How do you grip a surface built from strands and their connecting loops? Our target, the tail assembly chaperone of Stormageddonvirus, mixes small hydrophobic patches with charged side chains and exposed backbone. A binder must cover the greasy parts while giving the polar groups something in exchange for the water they lose.

Here is the target: MAAKHDPTNHPFEVGMEVLIDDVNRRGRPLTEAVVSKVGRKLVYATMYGRDVGFRLETRAANDNYGHQSIWTPEEVAERERRAYLDRRLATYGLRSEFGGTKFRELPTEVVEELLEVLDRHAERDSD

And here is our starting minibinder: MSKEEVEKLKEITNRLQLILLKIIIAQLPEGYYGEDEPDGFPEPQRELNRAFAAIYEEIEKLA

The predicted pose of the binder on its target:
């Protein structure tokens, strides 16, 4: 199985503001942190008085649990934007289901255009 | 202090630590990154972490 991320081509730089996602804290704001060191396989971020190492290949904390992961704000914003758009498609009955549709393969910009058309059609019917 | 107030204080304290860390990083020579060792950090950064870890311990006592 191929690695999820390329450790030699990553966005992190020392001093960069980053966000820490914790699967056990869903629904809460992501933790703010700053990259404190960048190695060949690990990136370290400072938060709450300590430095935590994250594997560049998986973005997961370098510990036995793997519950935390490190992301750039831009990566989080894109993930949140796409999740919002997927929810919007679902309100029109257009779900990215296994075997039934290819909506999850569409570029985000295309999904936005599709929703604009769907929204305009819904507005005309309500008038 | 309520648990909610303590958590807010921790968040504010973390933001202050991060501001100070960025100032320290701006003053460091460029050769201080690129290693995979958990304790291979410059001394000013380690001093900052120790100071703030102690602050968090005191904050937790307020709840």
């Amino acid at each position: 199985m191929a690695a999820k991320h390329d450790p030699t081509n990553h966005p992190f730089e020392v001093g960069m503001e980053v966000l820490i996602d914790d699967v056990n804290r869903r629904g809460r704001p992501l933790t703010e942190a700053v990259v404190s060191k960048v190695g060949r396989k690990l990136v370290y971020a400072t938060m709450y008085g300590r430095d935590v190492g994250f594997r560049l290949e998986t973005r997961a904390a370098n510990d036995n649990y793997g519950h935390q992961s490190i992301w750039t704000p831009e990566e989080v914003a894109e993930r949140e934007r796409r999740a919002y758009l997927d929810r919007r498609l679902a309100t029109y009955g257009l779900r990215s289901e296994f075997g039934g549709t290819k909506f999850r393969e569409l570029p985000t910009e295309v999904v936005e255009e599709l929703l604009e058309v769907l929204d305009r059609h819904a507005e005309r019917d309500s008038d | 202090m309520s648990k909610e107030e303590v958590e807010k204080l921790k968040e504010i304290t973390n933001r202050l630590q991060l501001i100070l860390l960025k100032i320290i990083i701006a003053q460091l020579p460029e050769g201080y990154y690129g290693e995979d060792e958990p304790d291979g950090f410059p001394e000013p950064q380690r001093e900052l972490n120790r100071a703030f870890a102690a602050i968090y311990e005191e904050i937790e006592k307020l709840a």

Its 63 residues meet the target through two helices and the loop between them. Every structure and binding outcome here is a computer prediction, not a measurement. Each candidate makes substitutions in the current lead, initially this starting design.

## Candidate 1

We begin with glutamine 17 to tyrosine and glycine 34 to arginine. Gln17, in the first helix, hydrogen-bonds to the backbone of target Gly49, while Gly34, in the loop, pairs backbone to backbone with target Val38. From what the model says, the pair likely diminishes binding greatly. No reliable pose emerges; perhaps bulky side chains obstruct these close backbone approaches.

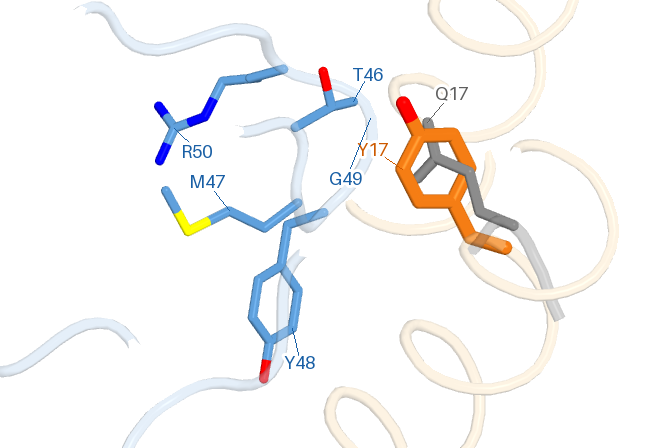
Glutamine 17 to tyrosine near target Tyr48 and Gly49, with the old side chain gray, the new one orange and target residues blue. In every panel, a dashed line is a polar contact in that particular model; only those that persist from model to model count as bonds in the text.

## Candidate 2

Next come leucine 18 to asparagine and tyrosine 32 to tryptophan. Leu18 rests on target Glu32, Ala33 and Val34, and the binder's Tyr32 grazes target Lys37. Against the current lead, this variant loses on predicted affinity. Asn18 keeps some packing and bonds to the backbone of target Glu32, Trp32 leans on target Lys37, and binder Glu7 pairs with target Arg25. Placing a polar amide on a greasy patch may cost more than these gains repay.

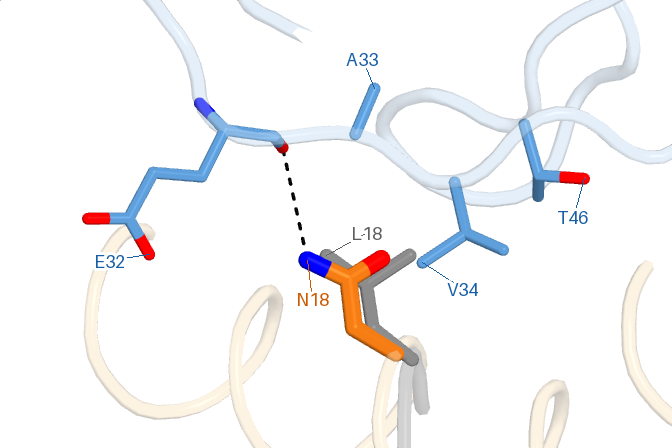
Leucine 18 to asparagine, beside target Glu32, Ala33 and Val34.

## Candidate 3

Now we take arginine 15 to asparagine, leucine 18 to methionine, isoleucine 25 to tryptophan and phenylalanine 41 to leucine. On either side of Leu18, Arg15 forms a salt bridge with target Glu32, and Ile25 covers target Val14 and Gly15. The loop's Phe41 lies across target Ser36, Lys37, Tyr44 and Asp51. Of the two designs, the better predicted binder is the current lead, by far. The variant cannot be placed confidently, and we cannot single out a culprit.

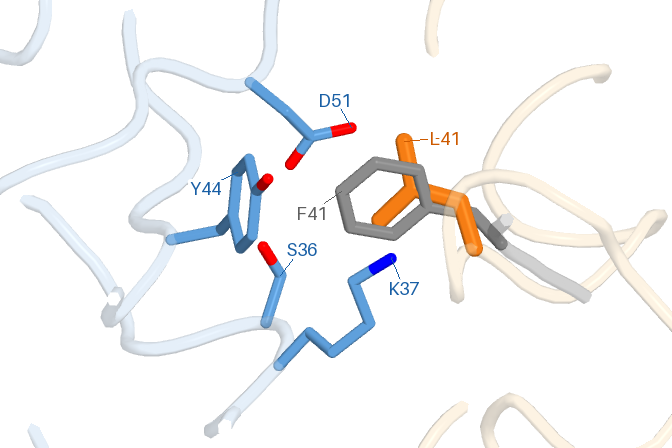
Phenylalanine 41 to leucine, overlaid on the earlier pose, near target Lys37 and Tyr44.

## Candidate 4

Consider leucine 21 to valine, glutamate 35 to tyrosine, glutamate 37 to glycine and phenylalanine 41 to proline. Leu21 touches target Val34 and Thr46. In Phe41's loop, Glu35 brushes target Lys37 and Tyr44, and the backbone of Glu37 bonds to that lysine. Versus the current lead, this candidate is predicted to bind worse. Tyr35 reaches target Gly39 and Arg40, and Gly37 keeps the backbone bond, but Val21 retains only target Val34, and Pro41 only target Asp51. The smaller side chains probably leave surface uncovered.

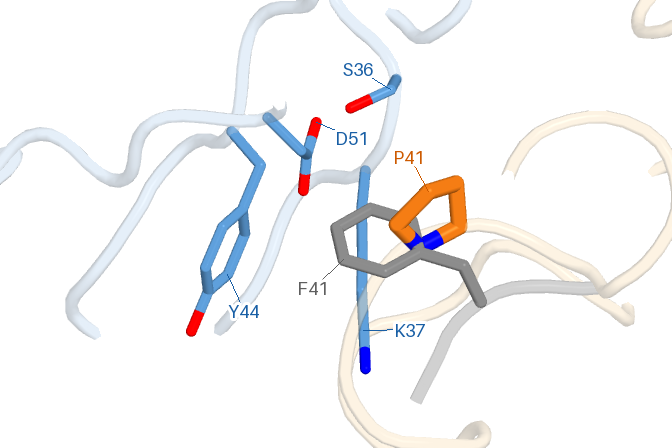
Phenylalanine 41 to proline, with target Ser36, Lys37, Tyr44 and Asp51.

## Candidate 5

What about glutamate 35 to aspartate with glutamate 37 to aspartate? Both acids beside target Lys37 become a carbon shorter. Once they are introduced, the predicted interaction strengthens, and this becomes the current lead. Asp37 keeps its backbone bond, while Asp35 gains a backbone hydrogen bond and a salt bridge to target Lys37. Giving that acid a positive partner plausibly helps, although neither substitution is tested alone.

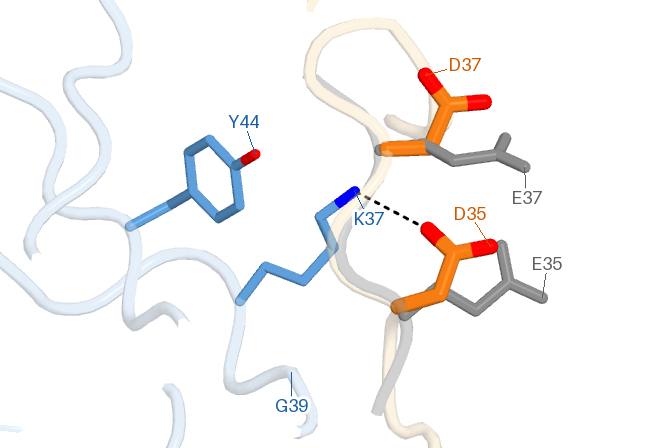
Glutamates 35 and 37 to aspartate, near target Lys37, Gly39 and Tyr44.

## Candidate 6

Here we have lysine 10 to histidine and phenylalanine 41 to arginine. Lys10 skims target Tyr48, and Phe41 occupies its patch around target Tyr44. Against the target, this form is predicted to perform far worse than the current lead. There is no dependable pose, though an arginine near target Lys37 could bring charge repulsion.

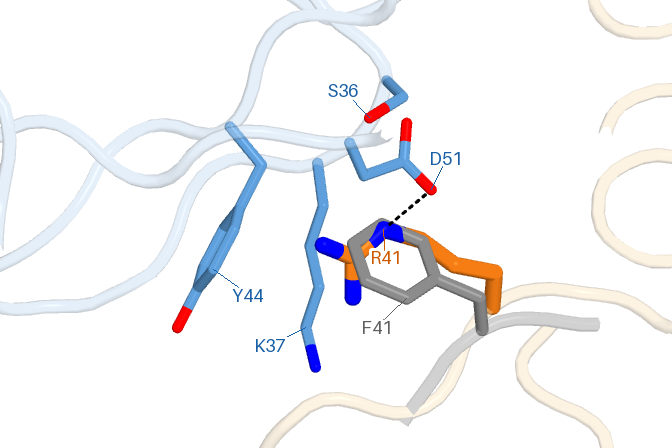
Phenylalanine 41 to arginine, near target Lys37, Tyr44 and Asp51.

## Candidate 7

This time asparagine 14 to histidine accompanies phenylalanine 41 to proline. Asn14 hydrogen-bonds to the backbone of target Glu32 and Tyr48. According to the model, the combination likely cuts binding sharply. His14 contacts target Met47 and Tyr48 but loses the bond to Glu32. Pro41 misses target Lys37, and binder Asp35 loses its salt bridge. Either site could be responsible.

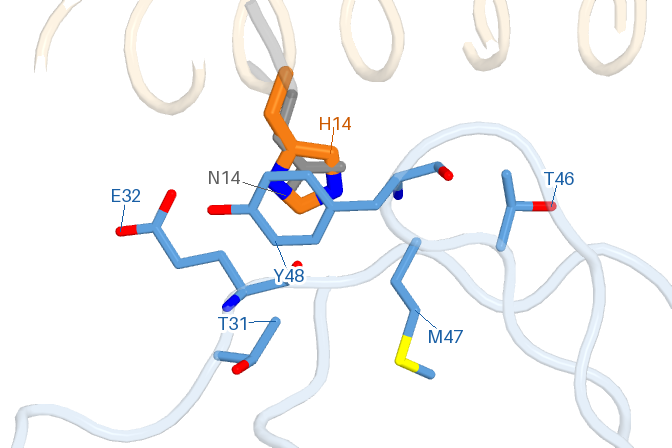
Asparagine 14 to histidine, among target Glu32, Met47 and Tyr48.

## Candidate 8

Now try lysine 10 to valine and, in the second helix, alanine 53 to threonine. The originals only graze target Tyr48 and Gly49, respectively. Against the current lead, the variant loses heavily on predicted affinity and has no trustworthy pose. Such light contacts hardly explain that, but both newcomers are beta-branched, which helices tend to disfavor.

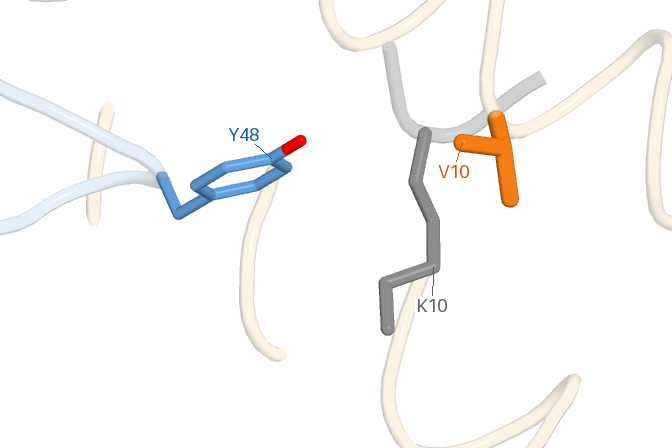
Lysine 10 to valine, overlaid on the earlier pose, beside target Tyr48.

## Candidate 9

Phenylalanine 41 to proline returns, with glutamine 45 to isoleucine. Gln45 hydrogen-bonds to target Asp51, which Phe41 also touches. Between variant and current lead, the better predicted binder is the lead, by a wide margin. Ile45 touches target Ser36, but its side chain cannot hydrogen-bond. Positions 35 and 41 again lose contacts with target Lys37, suggesting that proline disturbs the loop.

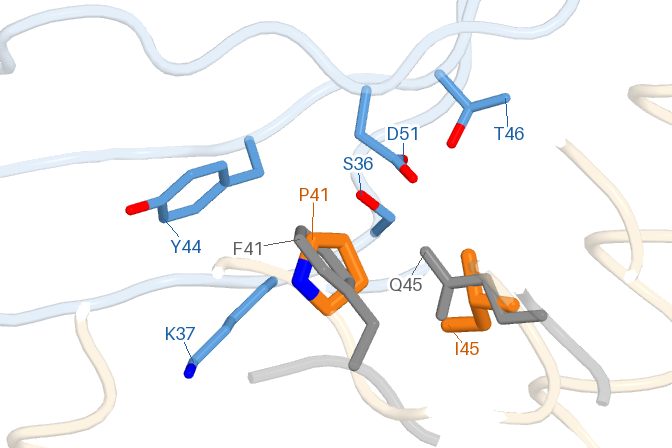
Phenylalanine 41 to proline and glutamine 45 to isoleucine, near target Ser36, Tyr44 and Asp51.

## Candidate 10

We turn to aspartate 36 to threonine, with phenylalanine 41 to methionine. Asp36 hydrogen-bonds to the backbone of target Arg40, Lys41 and Leu42, next to Phe41's patch. Versus the current lead, this design is expected to bind much worse, and its placement is uncertain. A carboxylate suits a run of backbone amides, and threonine probably cannot imitate it, though losing the ring may matter too.

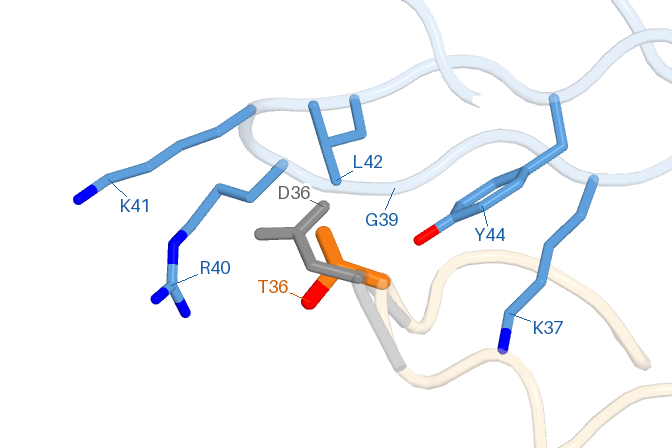
Aspartate 36 to threonine, beside target Arg40, Lys41 and Leu42.

## Candidate 11

Take aspartate 35 to tyrosine, aspartate 37 to glycine, phenylalanine 41 to proline and tyrosine 56 to methionine. The loop residues all engage target Lys37, while Tyr56 covers target Tyr48 and Gly49. With these introduced, the predicted interaction weakens greatly. No convincing complex appears, possibly because charge pairing and aromatic packing go together.

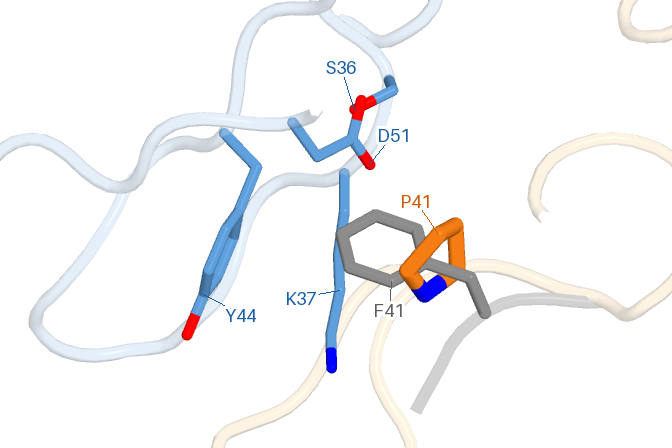
Phenylalanine 41 to proline, facing target Ser36, Lys37, Tyr44 and Asp51.

## Candidate 12

Next are arginine 15 to alanine, isoleucine 25 to threonine, aspartate 37 to glutamate and asparagine 49 to histidine. The first three contact target Glu32, Val14 and Lys37, respectively. Asn49 sits against target Gly49 and Arg50 and bonds to Asp51. Against the target, this form is computed to fare far worse than the current lead. Without a credible pose, we can only suspect the removed charge, reduced hydrophobic cover or bulkier histidine.

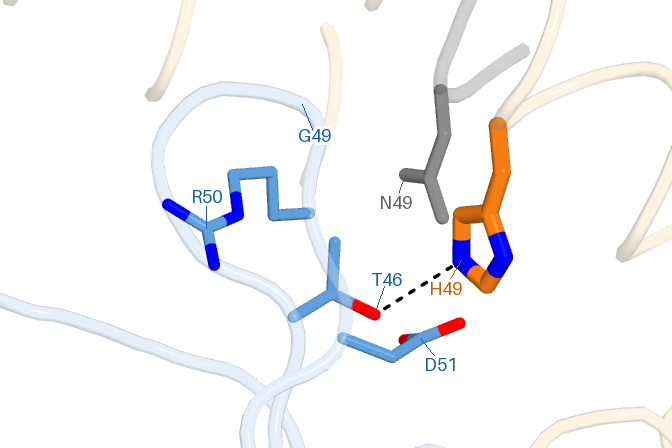
Asparagine 49 to histidine, near target Gly49, Arg50 and Asp51.

## Candidate 13

Now come isoleucine 19 to glutamate, leucine 28 to glutamate, alanine 53 to glycine and tyrosine 56 to phenylalanine. Ile19 and Leu28 make no lasting target contact, Ala53 grazes target Gly49, and Tyr56 covers target Tyr48 and Gly49. From what the model says, this set likely enhances binding, and it is carried forward. Phe56 and Gly53 keep their predecessors' contacts, Glu28 stays clear, and Glu19 actually approaches a like charge, target Glu17. These contacts don't explain the gain. Elsewhere, binder Gly40 loses its bond to target Lys37, while binder Tyr33 gains packing and a hydrogen bond with target Val14, which may contribute.

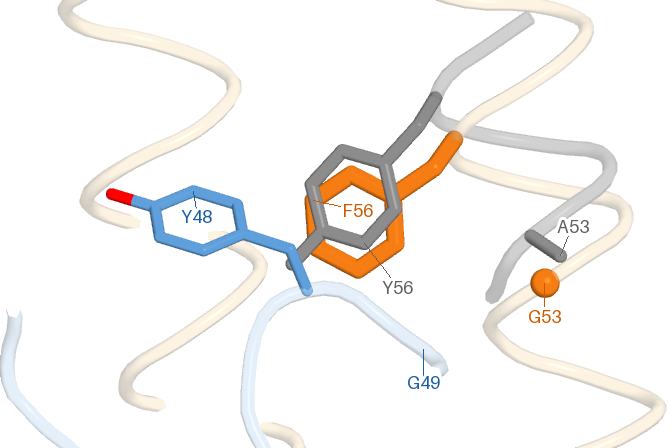
Tyrosine 56 to phenylalanine and alanine 53 to glycine, beside target Tyr48 and Gly49.

## Candidate 14

Consider lysine 10 to tyrosine, leucine 21 to histidine, phenylalanine 41 to tyrosine and phenylalanine 56 to methionine. Lys10 and Phe56 now both lean on target Tyr48, Leu21 on target Val34 and Thr46, and Phe41 on its usual patch. Against the current lead, the variant loses badly on predicted affinity. Its pose is unresolved; perhaps the added polar groups suit these packed positions poorly.

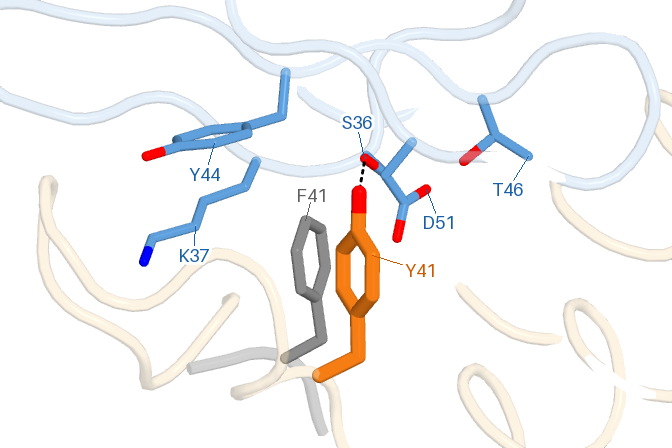
Phenylalanine 41 to tyrosine, among target Ser36, Tyr44, Thr46 and Asp51.

## Candidate 15

Here we change glutamine 17 to leucine, leucine 18 to valine, asparagine 49 to glutamine and phenylalanine 52 to isoleucine. Gln17 and Asn49 bond to the backbone of target Gly49, which Phe52 brushes, and Leu18 covers target Ala33 and Val34. Of the two designs, the current lead is much the better predicted binder. We get no firm pose, but removing one amide and lengthening another could disrupt the bonding around target Gly49.

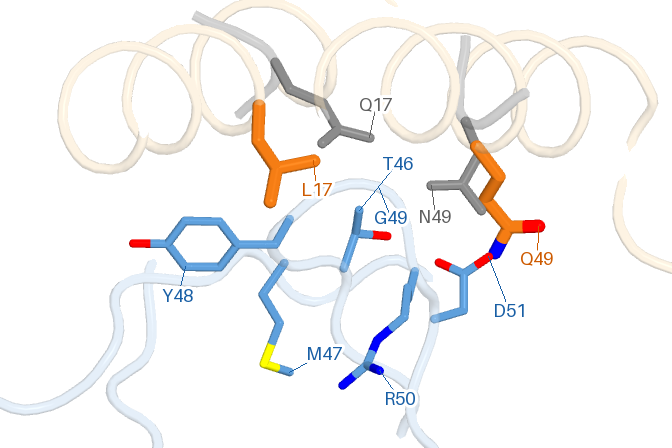
Asparagine 49 to glutamine and glutamine 17 to leucine, overlaid on the earlier pose, near target Gly49 and Asp51.

## Candidate 16

We try aspartate 35 to glutamate, aspartate 37 to glutamate, proline 38 to glutamate and glycine 53 to alanine. The aspartates engage target Lys37, Pro38 rests on target Tyr44, and Gly53 skims target Gly49. Versus the current lead, this candidate is predicted to bind about equally well, so the lead stays. Glu35 forms its salt bridge with target Arg40 instead, Glu37's backbone bonds to target Lys37 and Tyr44, Glu38 scarcely reaches that tyrosine, and Ala53 settles onto target Gly49. Gains and losses apparently balance.

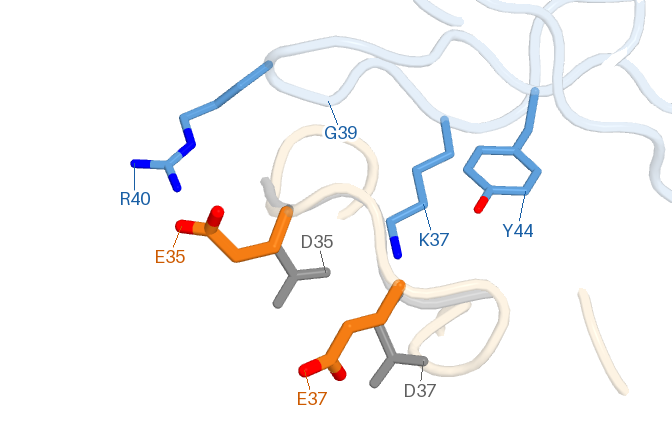
Aspartates 35 and 37 to glutamate, near target Lys37, Arg40 and Tyr44.

## What this target wants

The best design is candidate 13, predicted to bind far better than the start. It carries Asp35 and Asp37, plus Glu19, Glu28, Gly53 and Phe56: MSKEEVEKLKEITNRLQLELLKIIIAQEPEGYYGDDDPDGFPEPQRELNRAFGAIFEEIEKLA

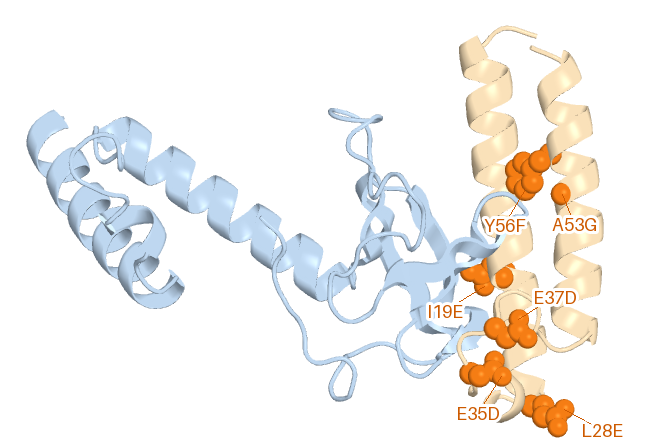
The final complex, with the target pale blue, the binder pale orange and side chains that differ from the start as orange spheres.

Because substitutions always come in groups, our lessons about single positions are inferences. The predictions favor hydrophobic cover: Leu18 and Leu21 over target Val34, Ile25 over target Val14, an aromatic ring at 56 against target Tyr48, and Phe41 against target Lys37 and Tyr44. Every candidate replacing Phe41 is predicted to bind worse.

They also favor polar groups fitted to the target's backbone, namely the amides of Asn14, Gln17 and Asn49, the carboxylate of Asp36 and the backbone of Gly34. Around these, binder Arg15 and Lys22 meet target acids, and an acid at 35 meets target Lys37 or Arg40, with some freedom in its length.

What they discourage is making the packed positions smaller or polar, putting proline at 41, reshaping the residues that bond to backbone and, more tentatively, placing beta-branched side chains at helical positions 10 and 53.